Engineer: The target is nitrile hydratase subunit beta from Bacillales.

Target sequence: MGRSFNPYDDVKIISQIADLKEVDYKNTLVVTALVELLVEKGILSRQEILRKAQELEVDLTLDMLTPQSPTSVRDLN

Starting minibinder: PEGLLEEMIEIFREVFGEDELGEVLTPEMYDAIDELYQAIVAAENGEVSSDDVIIAFFRAIRKLRRIQRRRYLRKVLENN

The two are predicted to dock like this:
């Protein structure tokens, strides 16, 4: 492979991808913690949230509403 | 729901830390969280349904996503 690789450009691209992943990760943590808080207090149920998300066709990380979500704030500790 | 608004704000503080919190918890973000809180209070008083609470919840999430995308774009433009 004769392609020239500029290490600075590669590091910059990888850094930008990592920054975007960090944004999504932190958003996921907030959403998961808010769901857990509101469910624990009996204000909403997971079923209500999931049903409404499906009705609105909202892609709100439906995996984060399950106990097996790897992005749960409480599971990360 | 005494202390609930503070508990929701603390989630933001825990996730973002003091260094980033001010960039995420803008007045617009706080207003969205407060609207969720007010919907919860209204639902407990029988003034609105749980559907209204869920809508306010999704609106707050949408606001968070918008703020975070704006922060990311700003960071990208500064590196150019």
């Amino acid at each position: 492979m004769g392609r020239s690789f500029n290490p600075y450009d590669d590091v910059k691209i990888i850094s930008q991808i990592a920054d975007l992943k960090e944004v999504d990760y932190k958003n996921t943590l907030v959403v998961t913690a808010l769901v857990e808080l509101l469910v624990e207090k009996g204000i909403l149920s997971r079923q209500e949230i999931l049903r409404k998300a499906q009705e609105l066709e909202v892609d709100l990380t439906l995996d984060m509403l399950t106990p097996q979500s790897p992005t749960s704030v409480r599971d990360l500790n | 729901p005494e202390g609930l608004l503070e508990e929701m704000i603390e989630i933001f503080r825990e996730v973002f830390g003091e260094d980033e919190l001010g960039e995420v918890l803008t007045p617009e973000m706080y207003d969205a969280i407060d609207e969720l809180y007010q919907a919860i209070v209204a639902a407990e008083n029988g003034e609105v349904s749980s559907d209204d609470v869920i809508i306010a919840f999704f609106r707050a999430i949408r606001k968070l996503r918008r703020i975070q995308r704006r922060r990311y774009l700003r960071k990208v433009l500064e590196n150019n």

All structures and binding effects here are computed predictions, with no experimental measurement behind them.

How does the binder fare with Val15Gln, Phe58Leu and Asn79Glu?

Analyst: It scores below the start, which remains the running best. Phe58 lies against target Lys52, Ala53, Leu56 and Leu60, whereas the smaller leucine keeps only Ala53 here. Gln15 loses target Lys26, and Glu79 loses a backbone hydrogen bond to target Lys12. Any of these could contribute.

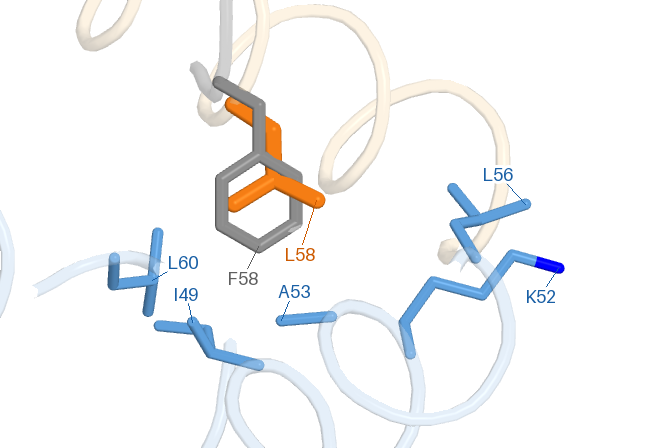
Phe58Leu near target Lys52, Ala53, Leu56 and Leu60, with the old side chain gray, the new one orange and target residues blue. The close-ups each come from a single predicted structure, whose polar contacts are dashed; the text follows the consensus of the predictions, so the two can differ.

Engineer: What about Phe16Leu, Glu44Gln and Asp52Glu?

Analyst: That scores far below the running best. In the binder's first helix, Phe16 meets target Lys26 and Val30, but leucine reaches only Val30. The other two positions hardly engage the target, so the missing ring is a plausible cause.

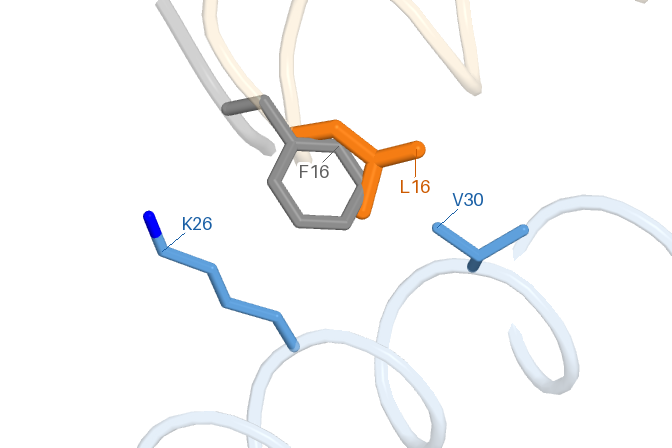
Phe16Leu beside target Lys26 and Val30.

Engineer: And Phe16Met, Leu36Phe and Gln68Tyr?

Analyst: This design also scores far below the running best. Met16 only grazes the target, and Tyr68 gives up glutamine's hydrogen bond to target Asn27. Binder Glu20 loses its salt bridge to target Lys26, although Phe36 gains packing against target Leu38.

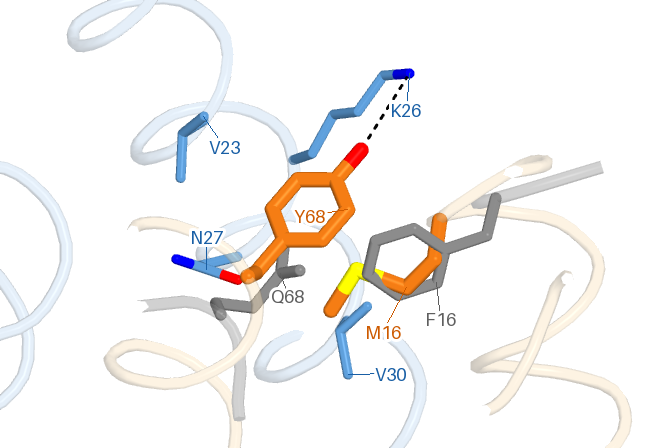
Gln68Tyr and Phe16Met with target Val23, Lys26, Asn27 and Val30.

Engineer: What happens with Leu4Phe, Leu36Trp and Ile54Leu?

Analyst: The result scores below the running best. Phe4 keeps the same partners, Trp36 gains target Leu34 and Leu38, and Leu54 adds target Ile49. Binder Asn79 loses its hydrogen bond, but the contacts offer no clear explanation.

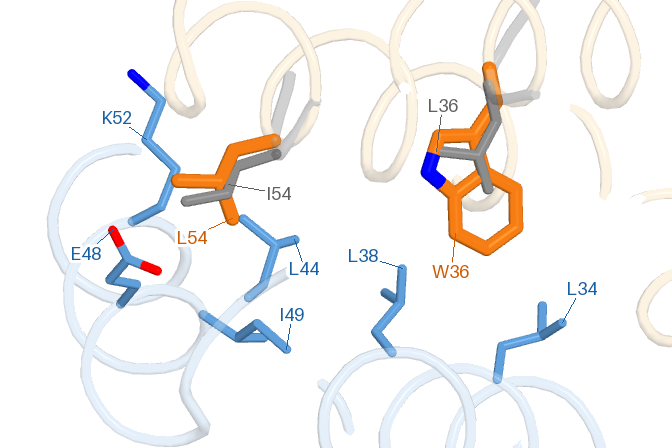
Ile54Leu and Leu36Trp among target Leu34, Leu38, Leu44 and Ile49.

Engineer: How about Asp51Ser, Phe58Tyr and Arg69Leu, all in the third helix?

Analyst: Together they score below the running best. Tyr58 holds none of phenylalanine's contacts steadily, perhaps because its hydroxyl is poorly suited to the nonpolar patch around target Ala53, Leu56 and Leu60. Ser51 and Leu69 merely brush the target.

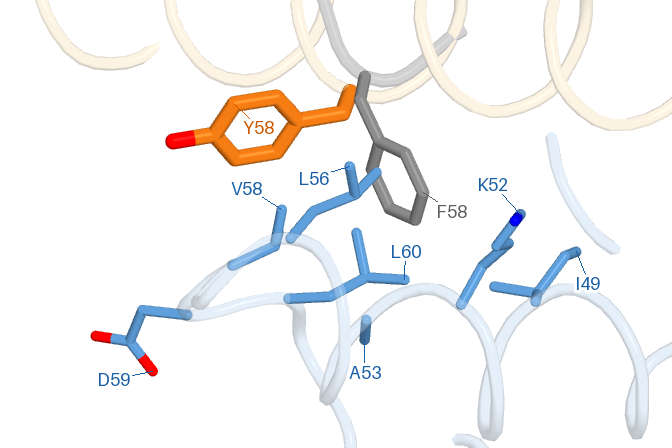
Phe58Tyr near target Lys52, Ala53, Leu56 and Leu60.

Engineer: What do Asp51Tyr, Ile61Phe and Leu64Asn give?

Analyst: A design that scores far below the running best. Asn64 trades leucine's packing against target Asn27 and Val30 for a hydrogen bond to Asn27. Phe61 also reaches that asparagine, and Tyr51 hydrogen-bonds to target Lys52. The new polar bonds may not repay the lost hydrophobic cover.

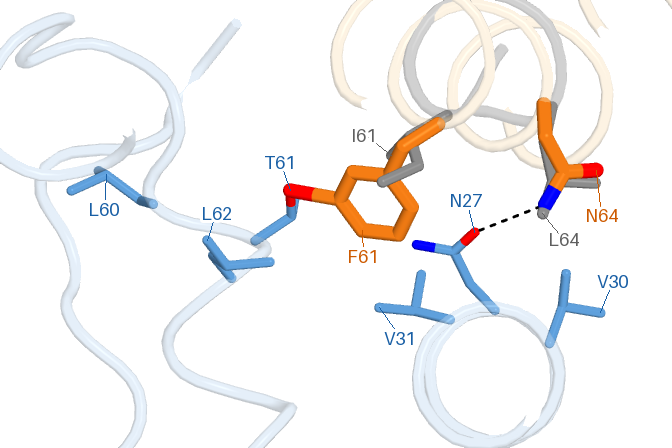
Ile61Phe and Leu64Asn with target Asn27, Val30 and Val31.

Engineer: And Ser50Gln, Gln68Phe and Tyr72His?

Analyst: That combination scores below the running best. Gln50 adds a hydrogen bond to the backbone of target Ile43, but Phe68 cannot keep the one to target Asn27. His72 loses tyrosine's packing against target Asp19 and Leu20, along with its bond to the backbone of target Gln16.

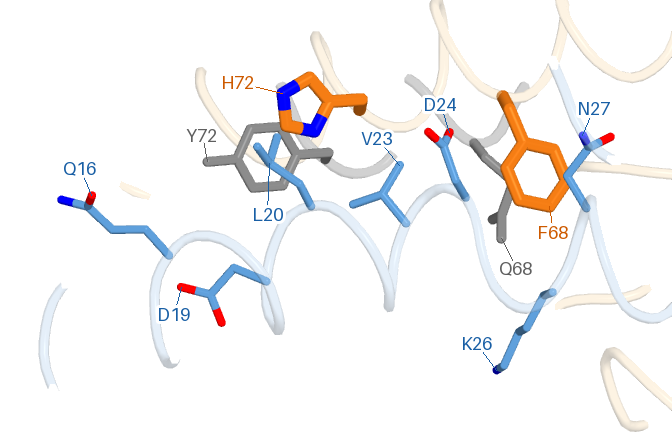
Gln68Phe and Tyr72His near target Gln16, Asp19, Leu20, Val23 and Asn27.

Engineer: Where do Phe58Met, Arg65Val and Arg69Ala land?

Analyst: They score about level with the running best and are not kept. Flexible, nonpolar Met58 retains target Ala53 and Leu56, which may be enough. Neither binder arginine has a firm contact to lose.

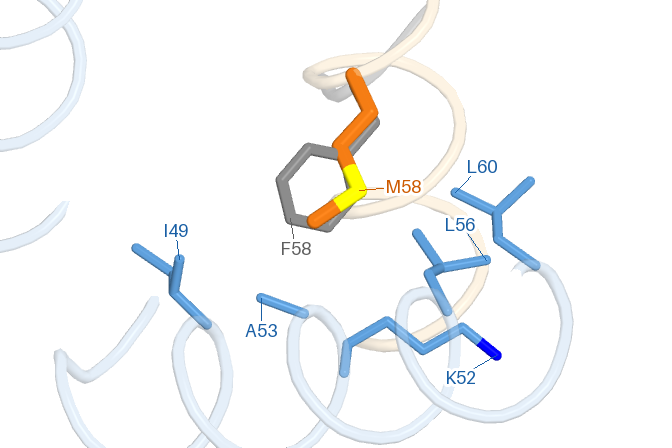
Phe58Met beside target Lys52, Ala53, Leu56 and Leu60.

Engineer: What about Glu7Asp, Val15Pro and Glu44Gln?

Analyst: This one scores below the running best. The shorter Asp7 loses glutamate's salt bridge to target Lys41 and most of its contact with target Leu37. Pro15 keeps valine's partners, but proline lacks a backbone amide hydrogen and may unsettle the first helix.

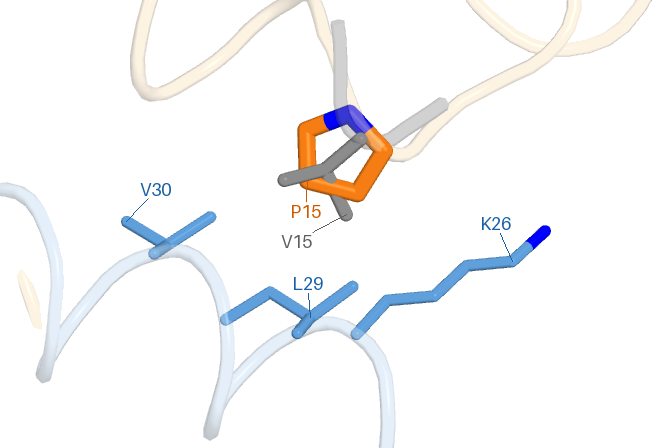
Val15Pro with target Lys26, Leu29 and Val30, the old binder overlaid on the new pose.

Engineer: How do Phe12Ile, Ile54Val and Arg65Gln compare?

Analyst: They score roughly even with the running best, which stays. Ile12 has less contact with target Val30, Val54 lets go of target Glu48, and binder Gln68 loses its hydrogen bond to target Asn27. Those contacts appear dispensable here.

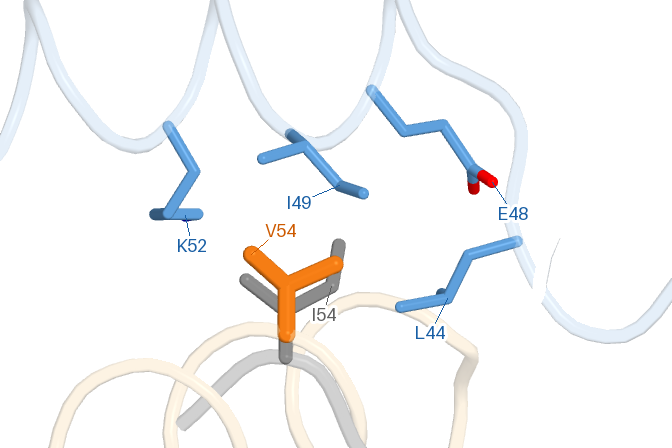
Ile54Val among target Leu44, Glu48, Ile49 and Lys52.

Engineer: And Val15Glu, Tyr72Pro and Asn79Trp?

Analyst: The design scores below the running best. Glu15 loses packing against target Lys26 despite their opposite charges. Binder positions 72 and 79 no longer hold the target steadily, and proline may also distort the third helix.

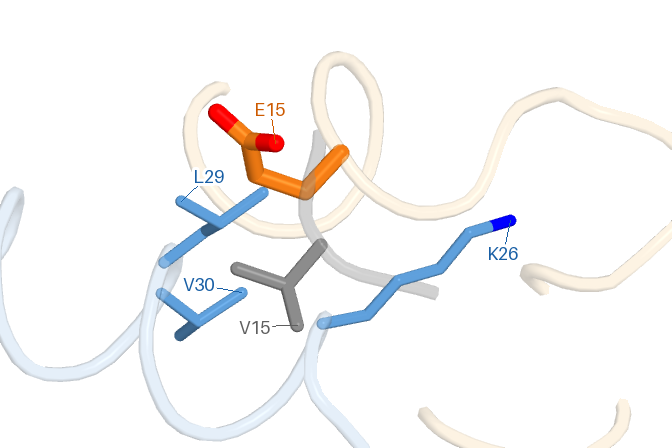
Val15Glu near target Lys26, Leu29 and Val30.

Engineer: What comes of Ile40Gly, Ile54Val and Arg69Leu?

Analyst: That set scores below the running best. Glycine removes the side chain resting on target Ile43 and could loosen the binder's second helix. It is the likeliest cause, since Val54 is tolerated in an earlier design and position 69 has no steady contact.

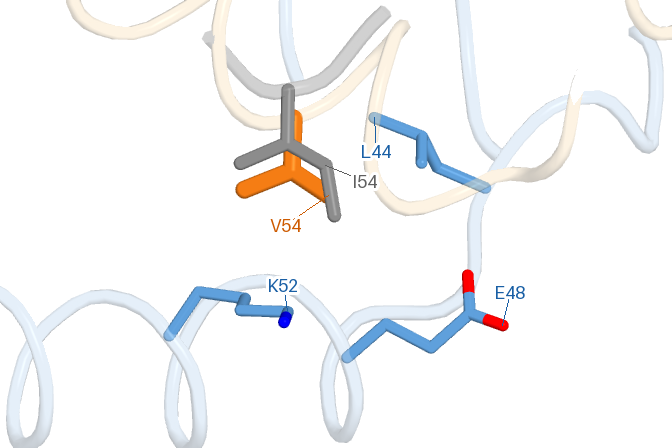
Ile54Val beside target Leu44, Glu48 and Lys52.

Engineer: How about Leu4Met, Phe58Leu and Ile61Lys?

Analyst: They score on a par with the running best and are not carried forward. Met4 keeps target Leu37, Lys41 and Ile43, while Leu58 makes only glancing contacts. Lys61 still meets target Val31, presumably through its hydrocarbon stem.

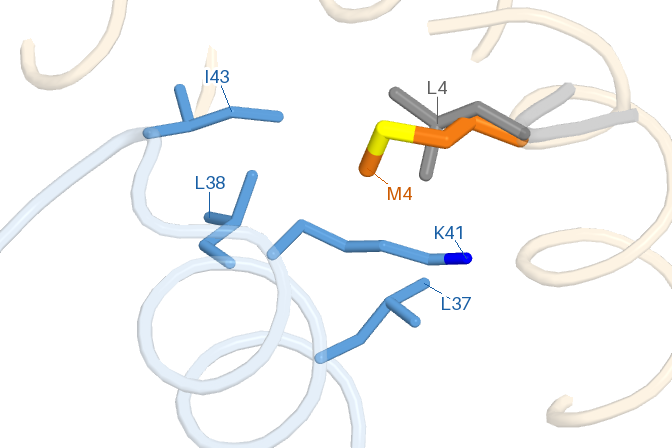
Leu4Met with target Leu37, Leu38, Lys41 and Ile43.

Engineer: What about Met8Tyr, Glu44Asp and Arg65Val?

Analyst: This design scores below the running best. Tyr8 keeps target Leu34 and adds Leu37, while binder Ile11 loses that same Leu37, so the ring may displace its neighbor. Binder positions 44 and 65 make little or no contact either way.

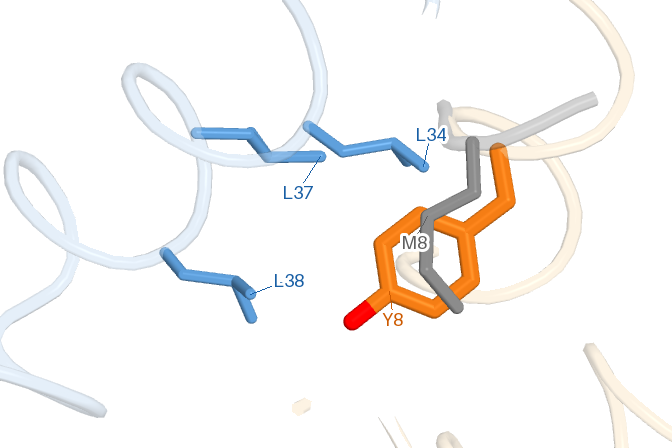
Met8Tyr near target Leu34, Leu37 and Leu38.

Engineer: And Ala43Leu, Ser50Arg and Ile54Ala?

Analyst: That scores above the running best and replaces it. Ser50 offers only a hydrogen bond to target Glu48. The longer, positive arginine forms a salt bridge there, lies along target Leu44 and hydrogen-bonds to the backbone of target Ile43. Ala54 keeps target Leu44 and Lys52, and binder Asp51 gains a salt bridge to that lysine, though it also nears the negative target Glu55. Binder Leu43 scarcely makes contact. Arg50 looks important, but its effect is not isolated.

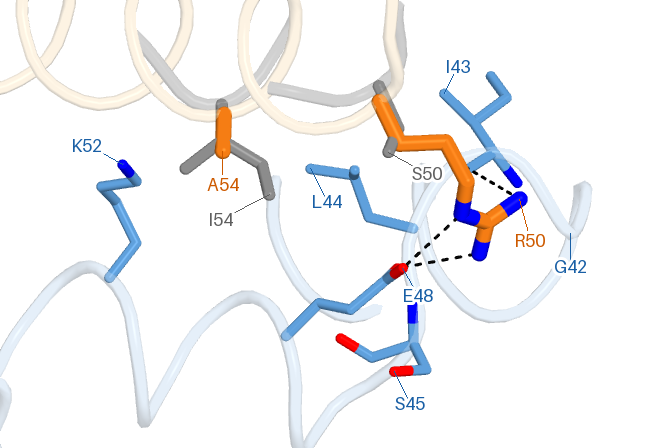
Ser50Arg and Ile54Ala with target Ile43, Leu44, Glu48 and Lys52.

Engineer: On that background, what do Glu2Asp, Ile61Val and Arg65Tyr do?

Analyst: They score about the same as the running best, so none is kept. Val61 retains target Val31, and Asp2 stays off the interface. Tyr65 turns arginine's faint contacts into packing against target Asn27, Val31 and Met64, with no net benefit in this combination.

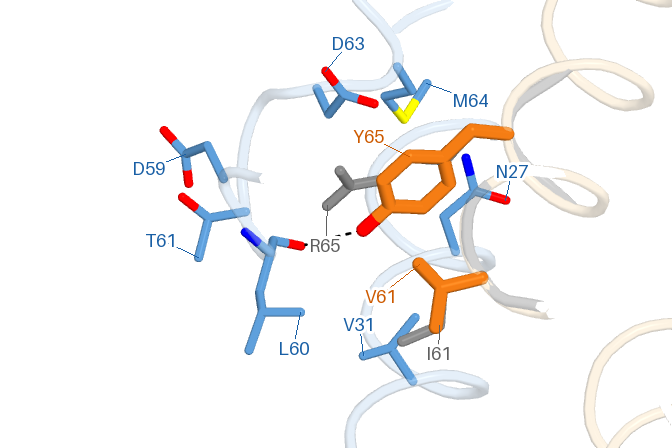
Arg65Tyr and Ile61Val near target Asn27, Val31 and Met64, the old binder overlaid on the new pose.

Engineer: How about Phe58Leu, Arg65Tyr and Tyr72Phe?

Analyst: This combination scores above the running best, and all three carry forward. Leu58 loses target Ile49 but keeps the rest of its patch. Tyr65 packs against target Asn27 and Val31 and now hydrogen-bonds to the backbone of target Asp59. Phe72 loses the bond to target Gln16 but still covers Asp19 and Leu20. Binder Arg62 also gains a bond to the backbone of target Leu56. Leu58 and Tyr65 both appear in earlier designs without a gain, so context probably matters.

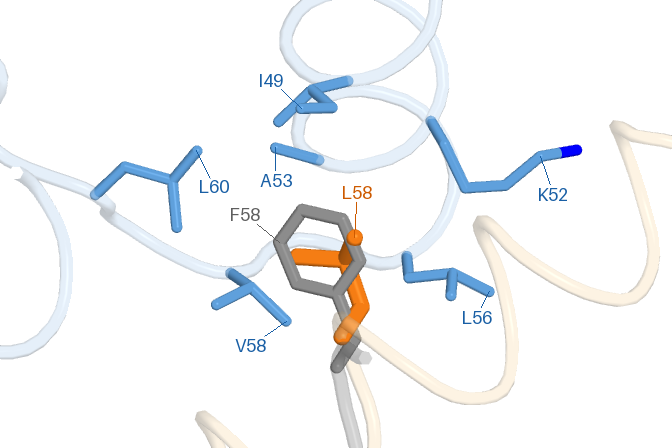
Phe58Leu among target Lys52, Ala53, Leu56, Val58 and Leu60.

Engineer: What happens with Ala54Tyr, Arg62Val and Phe72Lys?

Analyst: The result scores far below the running best. Tyr54 gains contacts, but the pose shifts and binder Arg50 loses its salt bridge to target Glu48, suggesting crowding. Val62 loses the bond to target Leu56, and Lys72 keeps only target Leu20.

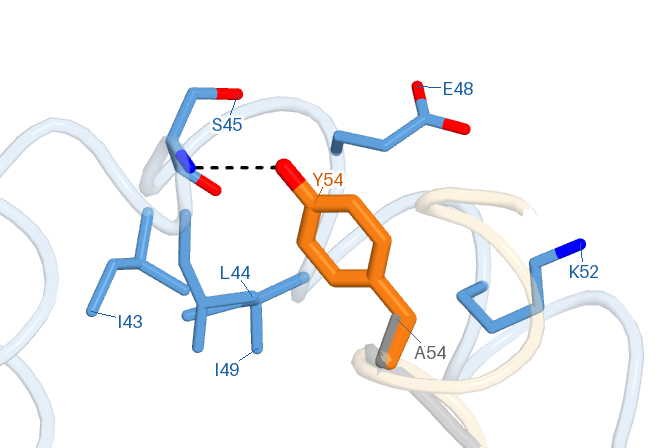
Ala54Tyr with target Leu44, Ser45, Glu48 and Lys52, the old binder overlaid on the new pose.

Engineer: And Arg50Leu, Asp51Trp and Tyr65Ser?

Analyst: They score far below the running best. The binder cannot be placed reliably, so its new contacts are unknown. The substitutions remove the charges paired with target Glu48 and Lys52 and the ring against target Asn27 and Val31, which may explain the drop.

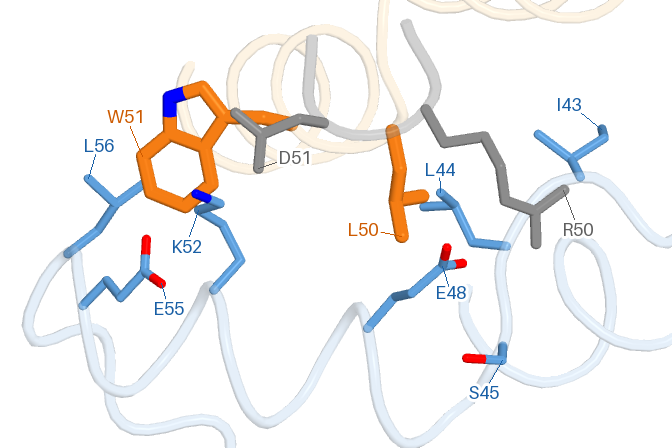
Arg50Leu and Asp51Trp near target Leu44, Glu48 and Lys52, the variant overlaid on the earlier design's pose.

Engineer: Which design is best overall?

Analyst: The one carrying Ala43Leu, Ser50Arg, Ile54Ala, Phe58Leu, Arg65Tyr and Tyr72Phe. It scores far above the start, with a confidently predicted interface.

Final sequence: PEGLLEEMIEIFREVFGEDELGEVLTPEMYDAIDELYQAIVALENGEVSRDDVAIAFLRAIRKLYRIQRRRFLRKVLENN

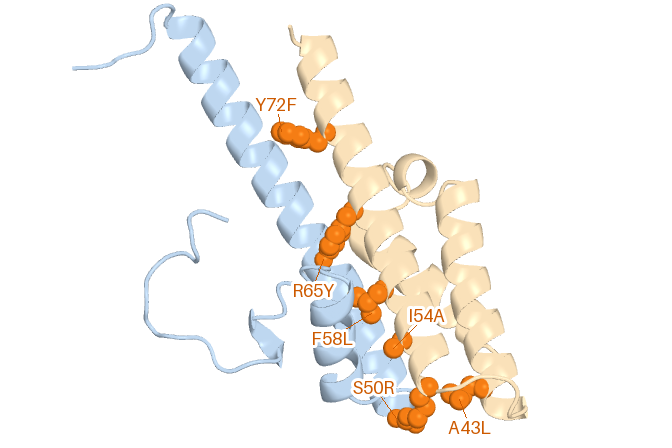
The whole final complex, with the target pale blue, the binder pale orange and side chains that differ from the start as orange spheres.

Engineer: What does this target want from a binder?

Analyst: The predictions favor hydrophobic cover from target Val30 to Leu38, supplied by binder Leu4, Met8, Ile11, Val15, Phe16, Phe57 and Leu64. Around it, they favor complementary charges: binder Glu7, Glu20, Arg50 and Asp51 facing target Lys41, Lys26, Glu48 and Lys52, respectively. Along the binder's third helix, they lean toward a small residue at 54, a nonpolar one at 58, arginine at 62 and tyrosine at 65 to reach the target backbone, glutamine at 68, and phenylalanine or tyrosine at 72.

They disfavor designs with proline or glycine substitutions in the binder's helices, a bulky ring at 54, a polar residue at 15 or 64, or no ring at 16. Because the substitutions come in groups, each of these preferences is an inference.